How can a small protein cover an oily patch on a helix while also satisfying the charged side chains around it? That is the problem posed by this site on a CinA family protein from Muribaculaceae, where isoleucines lie among lysines and arginines, with a strand and a loop nearby. All structures and binding effects here are computed rather than measured, and may be mistaken.

The target sequence is: MLATEDLTPAQILLQECRKRGLTLATAESCTGGNIAHEITLVPGSSDVFVGSVVSYSNGIKTGVLGVSAKTLNDNGAVSLPVVREMSAGALRVTGAKVAIATSGIAGPGGGSEAKPVGTVCISTSVITTKGTLSRAETFHFAGTRQRIIESATTRALIKAIKHLRSV

The starting design, a 70-residue minibinder, is: SLRRAFRRVRRAYRRIIRNVKSPTQYVELMIEYDSAREAFKRALRAAGLDEDAVEDVFSYFDDEIDAVAQ

Computed backbone of the complex, before any changes:
């Protein structure tokens, strides 16, 4: 017997948002818009997905997303405090109720001993009646630049699904 | 126990590697894997242990799991 429903992570996330009446935005650095791309490949996604900020430079993180200069200076762009502020900023800028943010080192260069190539921080933020609930986690992905971006995209979508199911 | 929490992570990992037949199933199994990892991290903290103790094993699991997604 074959499964009657075979949904991608993006399709499942959109269903979770629709079920709850929530809109969705992204704030992407290392993933370069790839999360938004996967979402927009789903026909009808515009009833949930409102937009994205690709904050590739620190100037866009501060100027558009409102990430504080102190947070960036104290922690670096690839850090849990910065990615939390990125997802919070995406909510504010877009008016969405759910936001996904990524910041990381896709390589092949740019890594350090403390934050090697493949280090990606991912945050999800959800507005509820009791306030904004935010989660963030650091991942370590292997492989080429493209593989790291793809893995980070998939994990970010799954993290958002899990977050929505817990609220 | 810490040993029981680790076995839950390993079982979730094995289900992904051996049993995934569809993107939907991958999502569901990955959510269980992530939940098992969170429970194990809590058990480590309760035991006063650093996450570094299992970093190599979880790195290996993560690499294998991410490869399944293609």
């Amino acid at each position: 017997m074959l499964a009657t429903e075979d949904l991608t992570p993006a399709q499942i996330l959109l269903q979770e948002c629709r079920k709850r009446g929530l809109t969705l935005a992204t704030a992407e650095s290392c993933t370069g818009g790839n999360i938004a791309h996967e979402i927009t490949l789903v026909p009808g996604s515009s009833d949930v997905f409102v937009g994205s900020v690709v904050s590739y430079s620190n100037g866009i993180k501060t100027g558009v997303l409102g990430v504080s200069a102190k947070t960036l200076n104290d922690n670096g762009a690839v850090s849990l405090p910065v990615v939390r502020e990125m997802s919070a900023g995406a909510l504010r800028v877009t008016g969405a109720k759910v936001a996904i943010a990524t910041s990381g080192i896709a390589g092949p260069g740019g890594g350090s001993e403390a934050k090697p190539v493949g280090t990606v921080c991912i945050s999800t933020s959800v507005i509820t009646t009791k306030g904004t609930l935010s989660r963030a986690e650091t991942f370590h992905f292997a492989g080429t630049r493209q593989r790291i971006i793809e893995s980070a995209t998939t994990r970010a979508l799954i993290k958002a699904i899990k977050h929505l199911r817990s609220v | 126990s810490l040993r029981r929490a680790f076995r839950r992570v390993r079982r979730a990992y094995r289900r992904i590697i051996r049993n995934v037949k569809s993107p939907t199933q991958y999502v569901e199994l990955m959510i269980e894997y992530d939940s098992a990892r969170e429970a194990f991290k809590r058990a480590l903290r309760a035991a006063g242990l650093d996450e570094d103790a299992v970093e190599d094993v979880f790195s290996y699991f993560d690499d294998e799991i991410d490869a399944v997604a293609q």

The binder's second helix lays Val27, Met30 and Ile31 across the patch formed by the target's Pro9, Ile12, Ile158 and Ile161. Acidic residues on its second and third helices pair with the target's Arg155, Lys162 and Arg165.

Is the V27M, D63M mutant a poorer binder than the starting design? Yes, it is predicted to be far poorer. The binder's Val27 nestles against the target's Pro9, Ile12 and Ile158, while Asp63, on the third helix, only grazes the target's Ala142. The mutant cannot be placed reliably on the target. Methionine may be too long for valine's niche, but either mutation could be responsible.

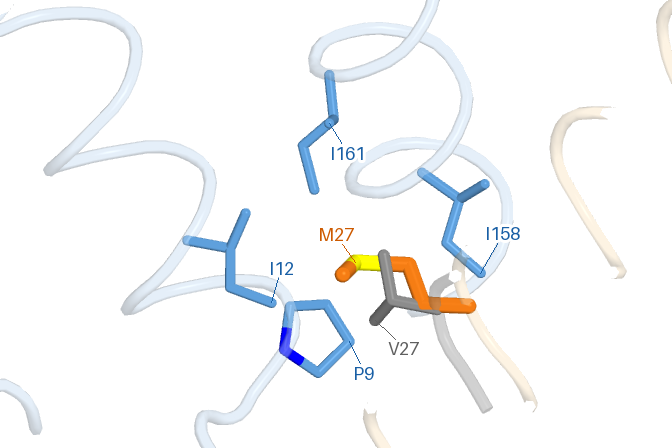
V27M, with the old side chain in gray, the new one in orange, and the target's Pro9, Ile12, Ile158 and Ile161 in blue. Each close-up shows one of several predicted models, with close polar atoms joined by dashes; the description keeps to bonds found in a majority of the models.

Is V27W a help, a hindrance, or neither? A large hindrance to predicted binding. Again no dependable binding arrangement emerges. Tryptophan is hydrophobic but much bulkier than valine, so both replacements suggest that room here is limited.

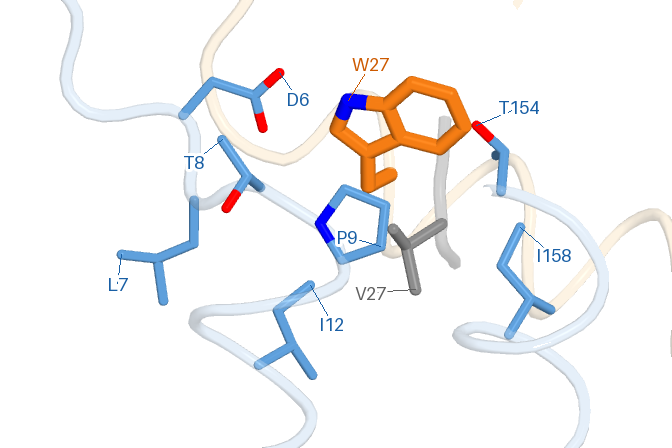
V27W amid target residues including Pro9, Ile12 and Ile158.

Could D66Y give the binder a tighter hold? No, the modelled hold is much looser. On the third helix, Asp66 touches the target's Phe141 and forms a salt bridge, a pairing of opposite charges, with Arg155. Tyrosine instead leans on the target's Arg147 and Ser151, which apparently does not repay the lost contacts.

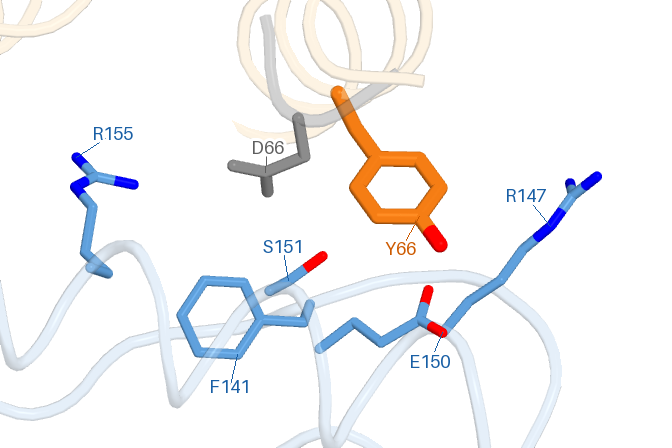
D66Y with the target's Phe141, Arg147, Ser151 and Arg155.

Does the design bind worse after S35T and I65K? Yes, it is expected to bind far worse. The binder's Ser35, on the second helix, hydrogen bonds to the target's Lys162, which threonine scarcely reaches. On the third helix, lysine puts a positive charge beside the target's Arg155, which isoleucine only brushed, and the binder's Asp66 loses its bridge to that arginine. Either disturbance could matter.

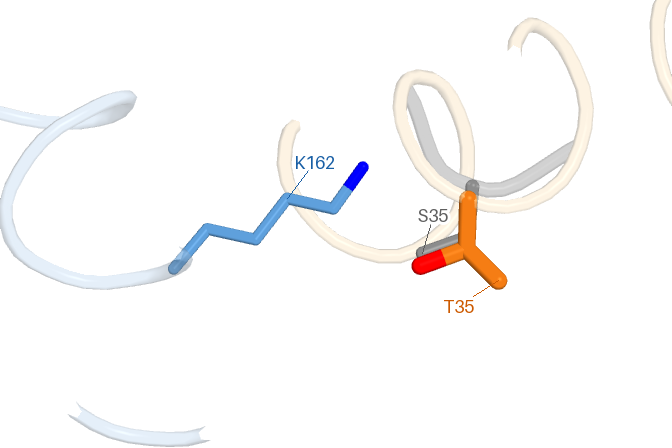
S35T beside the target's Lys162.

What is the verdict on E28D with D34E? Strongly detrimental, by prediction. These second-helix acids pair with the target's Arg165 and Lys162, respectively. Both charges survive, yet the mutant has no trustworthy position on the target, suggesting that side-chain length matters at one or both sites.

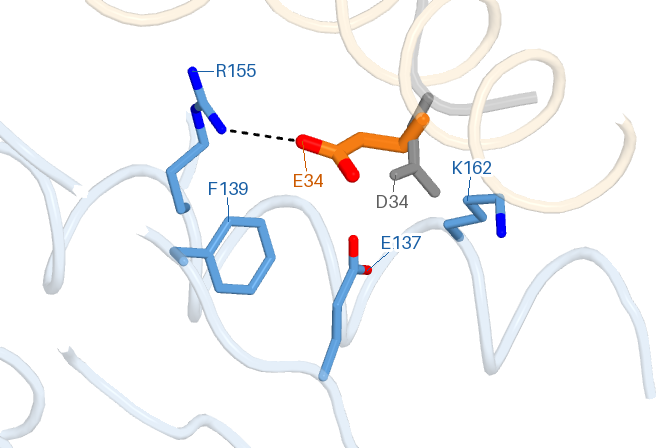
D34E with the target's Glu137, Phe139, Arg155 and Lys162.

True or false: would E38L cost the design some binding? True, much of the predicted binding is lost. Glu38, on the binder's second helix, forms a salt bridge with the target's Lys162. Uncharged leucine merely skims that lysine and the target's Glu137, so the missing charge pair is the likely cause.

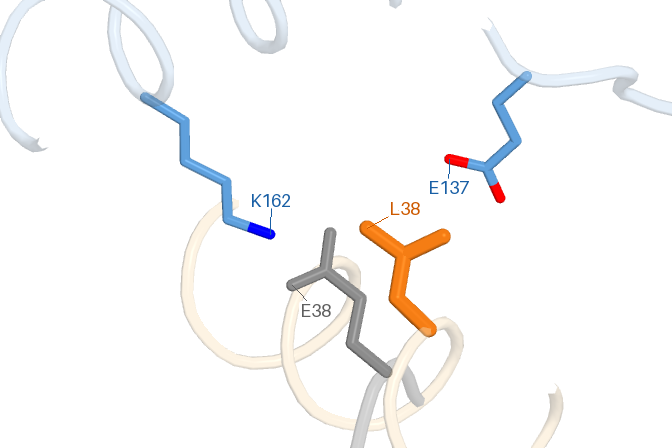
E38L near the target's Glu137 and Lys162.

Is the mutant with E28D alone a poorer binder than the best design so far? Yes, far poorer in the computed comparison. Aspartate still pairs with the target's Arg165, but the binder's Val27 loses the target's Ile158, while the third helix gains contacts with the target's strand. Perhaps the shorter acid keeps its bridge only by shifting the binder.

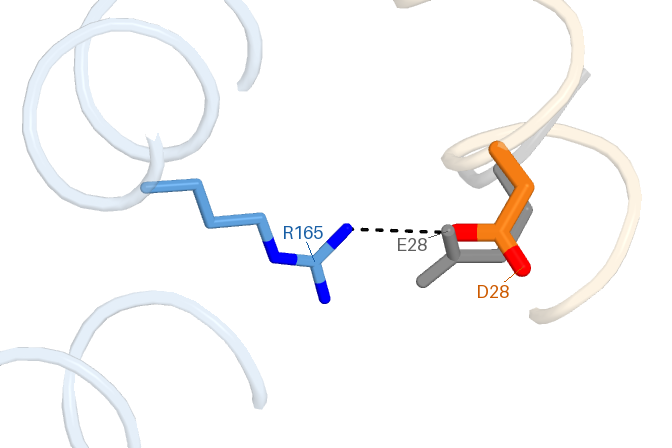
E28D beside the target's Arg165.

Would you call R37M a help, a hindrance, or neither? Neither, really, as predicted binding is about the same. In this design, neither arginine nor methionine at this second-helix position makes lasting contact with the target. The mutation is not kept.

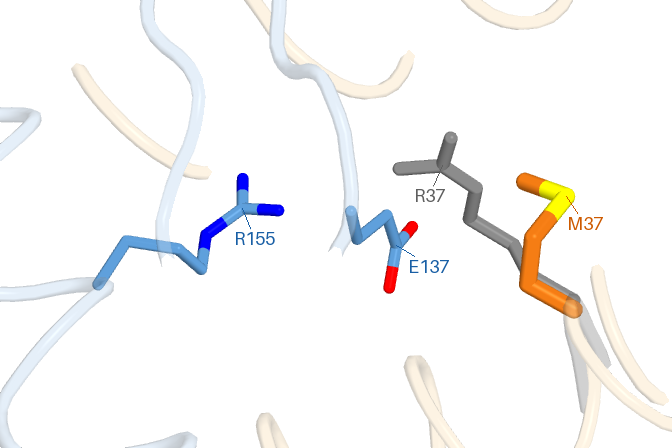
R37M with the target's Glu137 and Arg155.

Could E28S tighten the binder's hold? No, a much looser hold is predicted. Serine is short and neutral, so it cannot replace glutamate's salt bridge to the target's Arg165, and the mutant's placement becomes uncertain. Together with E28D, this suggests that the position needs both charge and reach.

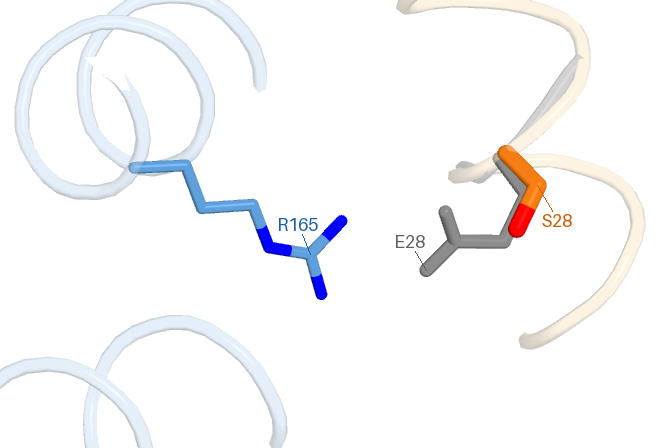
E28S beside the target's Arg165.

Is the binder worse after E38R? Yes, its computed binding is far worse. Arginine finds a salt bridge with the target's Glu137, but exchanges glutamate's attraction to Lys162 for a positive charge near both Lys159 and Lys162. The binder's Ile31 also loses the target's Ile161. Repulsion plausibly outweighs the new pairing.

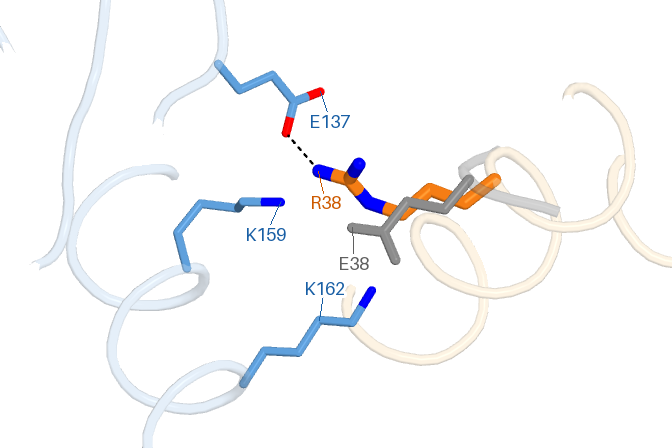
E38R with the target's Glu137, Lys159 and Lys162.

Your verdict on Y26F with F58M? Beneficial for predicted binding, and both mutations are carried forward. On the second helix, Tyr26 rests against the target's Ile158, whereas phenylalanine, lacking the hydroxyl, meets Thr154. Position 58, on the third helix, has no persistent target contact before or after. Elsewhere, the binder's Arg37 and Glu55 settle against the target's Phe139 and His140, respectively. The helices may seat better, though neither mutation can be credited alone.

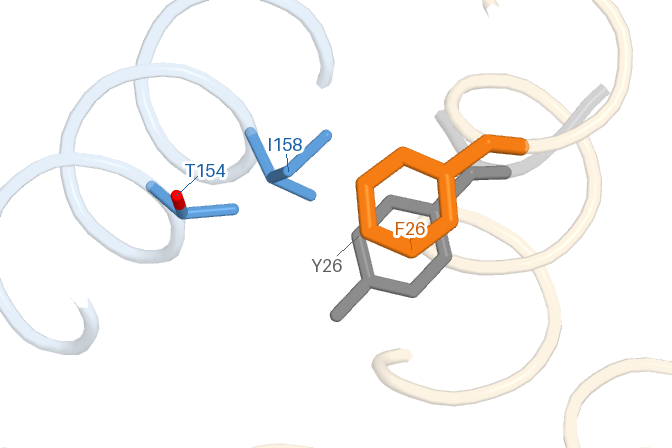
Y26F with the target's Thr154 and Ile158.

Is it true or false that adding P23S costs binding? False, it gains predicted binding and joins the best design so far. At the start of the binder's second helix, Pro23 simply lies against the target's Asp6. Serine has the backbone NH that proline lacks, as well as a hydroxyl. Its backbone now hydrogen bonds to Asp6 and its side chain to the backbone of the target's Leu7, probably securing the helix to this loop.

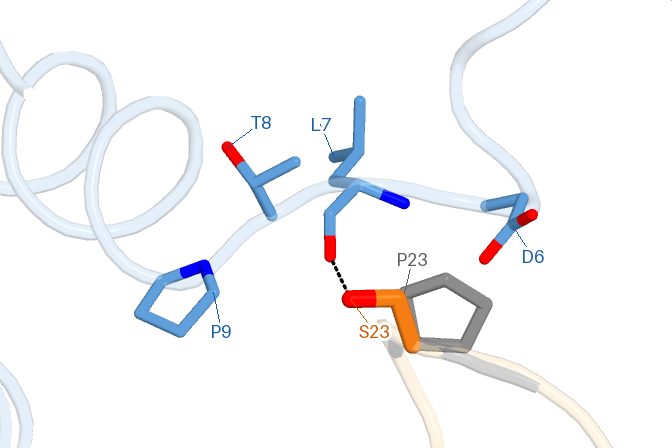
P23S with the target's Asp6, Leu7, Thr8 and Pro9.

Is the D63S mutant a poorer binder than the best design so far? Yes, it is predicted to be poorer. The binder's Asp63 lightly touches the target's His140 and Ala142, while serine makes no sustained contact. Such faint contacts do not readily explain the decline.

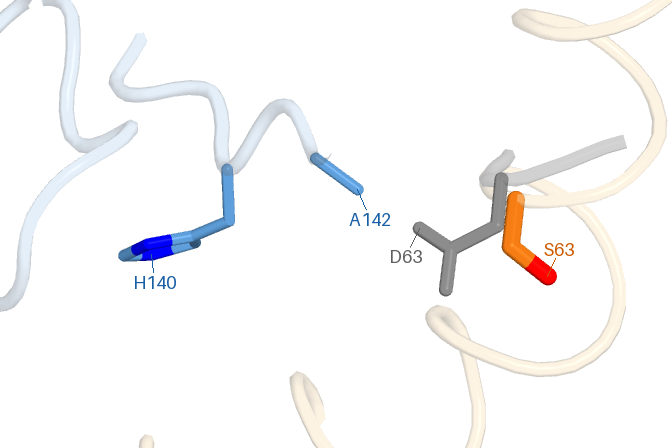
D63S near the target's His140 and Ala142.

Are I31L and E55A together a help, a hindrance, or neither? A large hindrance in the prediction. Leucine keeps isoleucine's contacts with the target's Ile161 and Lys162 and adds Arg165. Alanine still touches the target's His140 but loses glutamate's hydrogen bond to it, and the binder's Ser23 loses its bond to the target's Asp6. These polar losses may explain the result, although the mutations are not tested separately.

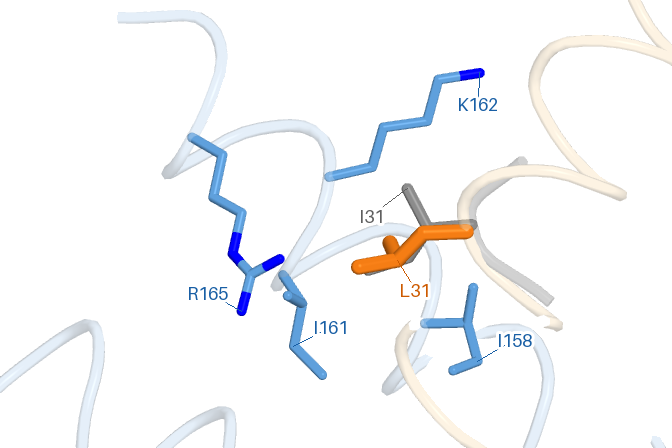
I31L with the target's Ile158, Ile161, Lys162 and Arg165.

Could F26M with E28Y give a tighter hold? No, the expected hold is much looser. Methionine gives up phenylalanine's contact with the target's Thr154, and tyrosine trades the bridge to the target's Arg165 for contact with Ile12. This fits the earlier sensitivity of the binder's Glu28, but F26M may contribute too.

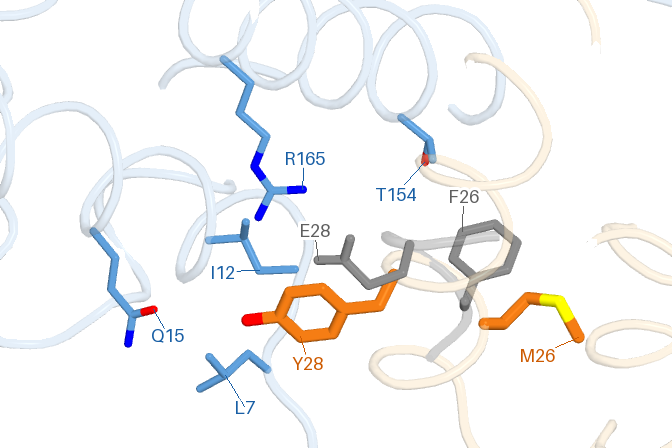
E28Y and F26M with target residues including Ile12, Thr154 and Arg165.

Does the design bind worse after M30E and E38D? Yes, far worse as modelled. The binder's Met30 lies against the target's Arg155 and Ile158, whereas glutamate keeps only Ile158, bringing a charge to an oily surface. The binder's Asp38 retains the bridges that Glu38 now makes to the target's Lys159 and Lys162, but its Thr24 loses hydrogen bonds to the target's Leu7. Either the new charge or the shorter acid might unseat the helix.

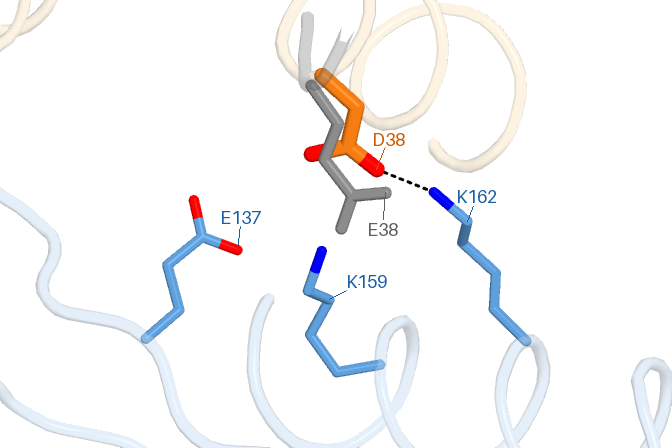
E38D with the target's Glu137, Lys159 and Lys162.

What is the verdict on I17L with S22T? Detrimental to predicted binding. Position 17, in the binder's first helix, has no regular target contact with either side chain. In the following loop, threonine meets the target's Asp6 more fully than serine does. The contacts leave this loss unexplained.

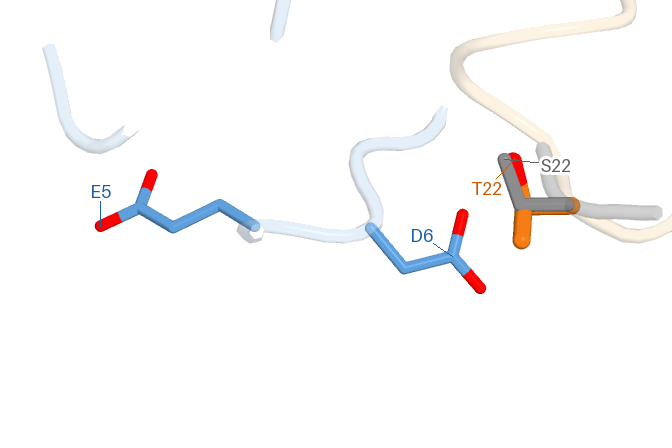
S22T beside the target's Glu5 and Asp6.

The best design overall carries P23S, Y26F and F58M. It has a confidently modelled interface and is predicted to bind far better than the start.

Its sequence is: SLRRAFRRVRRAYRRIIRNVKSSTQFVELMIEYDSAREAFKRALRAAGLDEDAVEDVMSYFDDEIDAVAQ

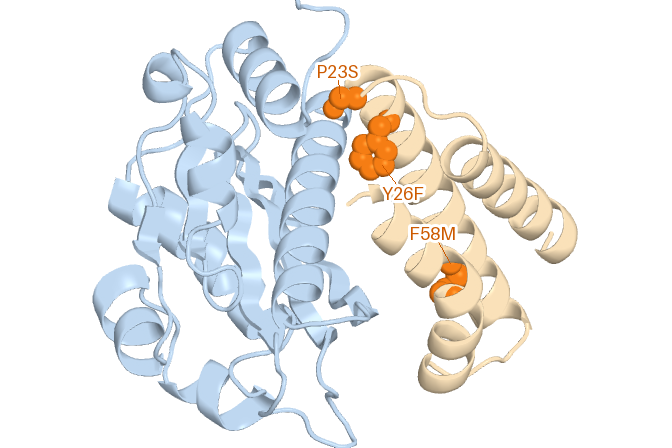
The whole final complex, with the target in pale blue, the binder in pale orange, and the side chains changed by P23S, Y26F and F58M as orange spheres.

What, then, does this target want from a binder? The predictions favor a hydrophobic center, with compact Val27 beside Met30 and Ile31, and Phe26 at its edge, a choice supported only together with Met58. They favor small hydrogen-bonding residues at binder positions 23 and 24 to meet the target's loop, and polar partners for its Lys162 and His140 at binder positions 35 and 55.

Around that center, they favor well-placed binder acids: Glu28 for the target's Arg165, Asp34 and Glu38 for its Lys159 and Lys162, and Asp62 and Asp66 for its Arg155. They argue against bulk at binder position 27, a shorter side chain at 28, and removing the negative charge at 28, 38 or 66, even when the replacement finds a new contact of its own.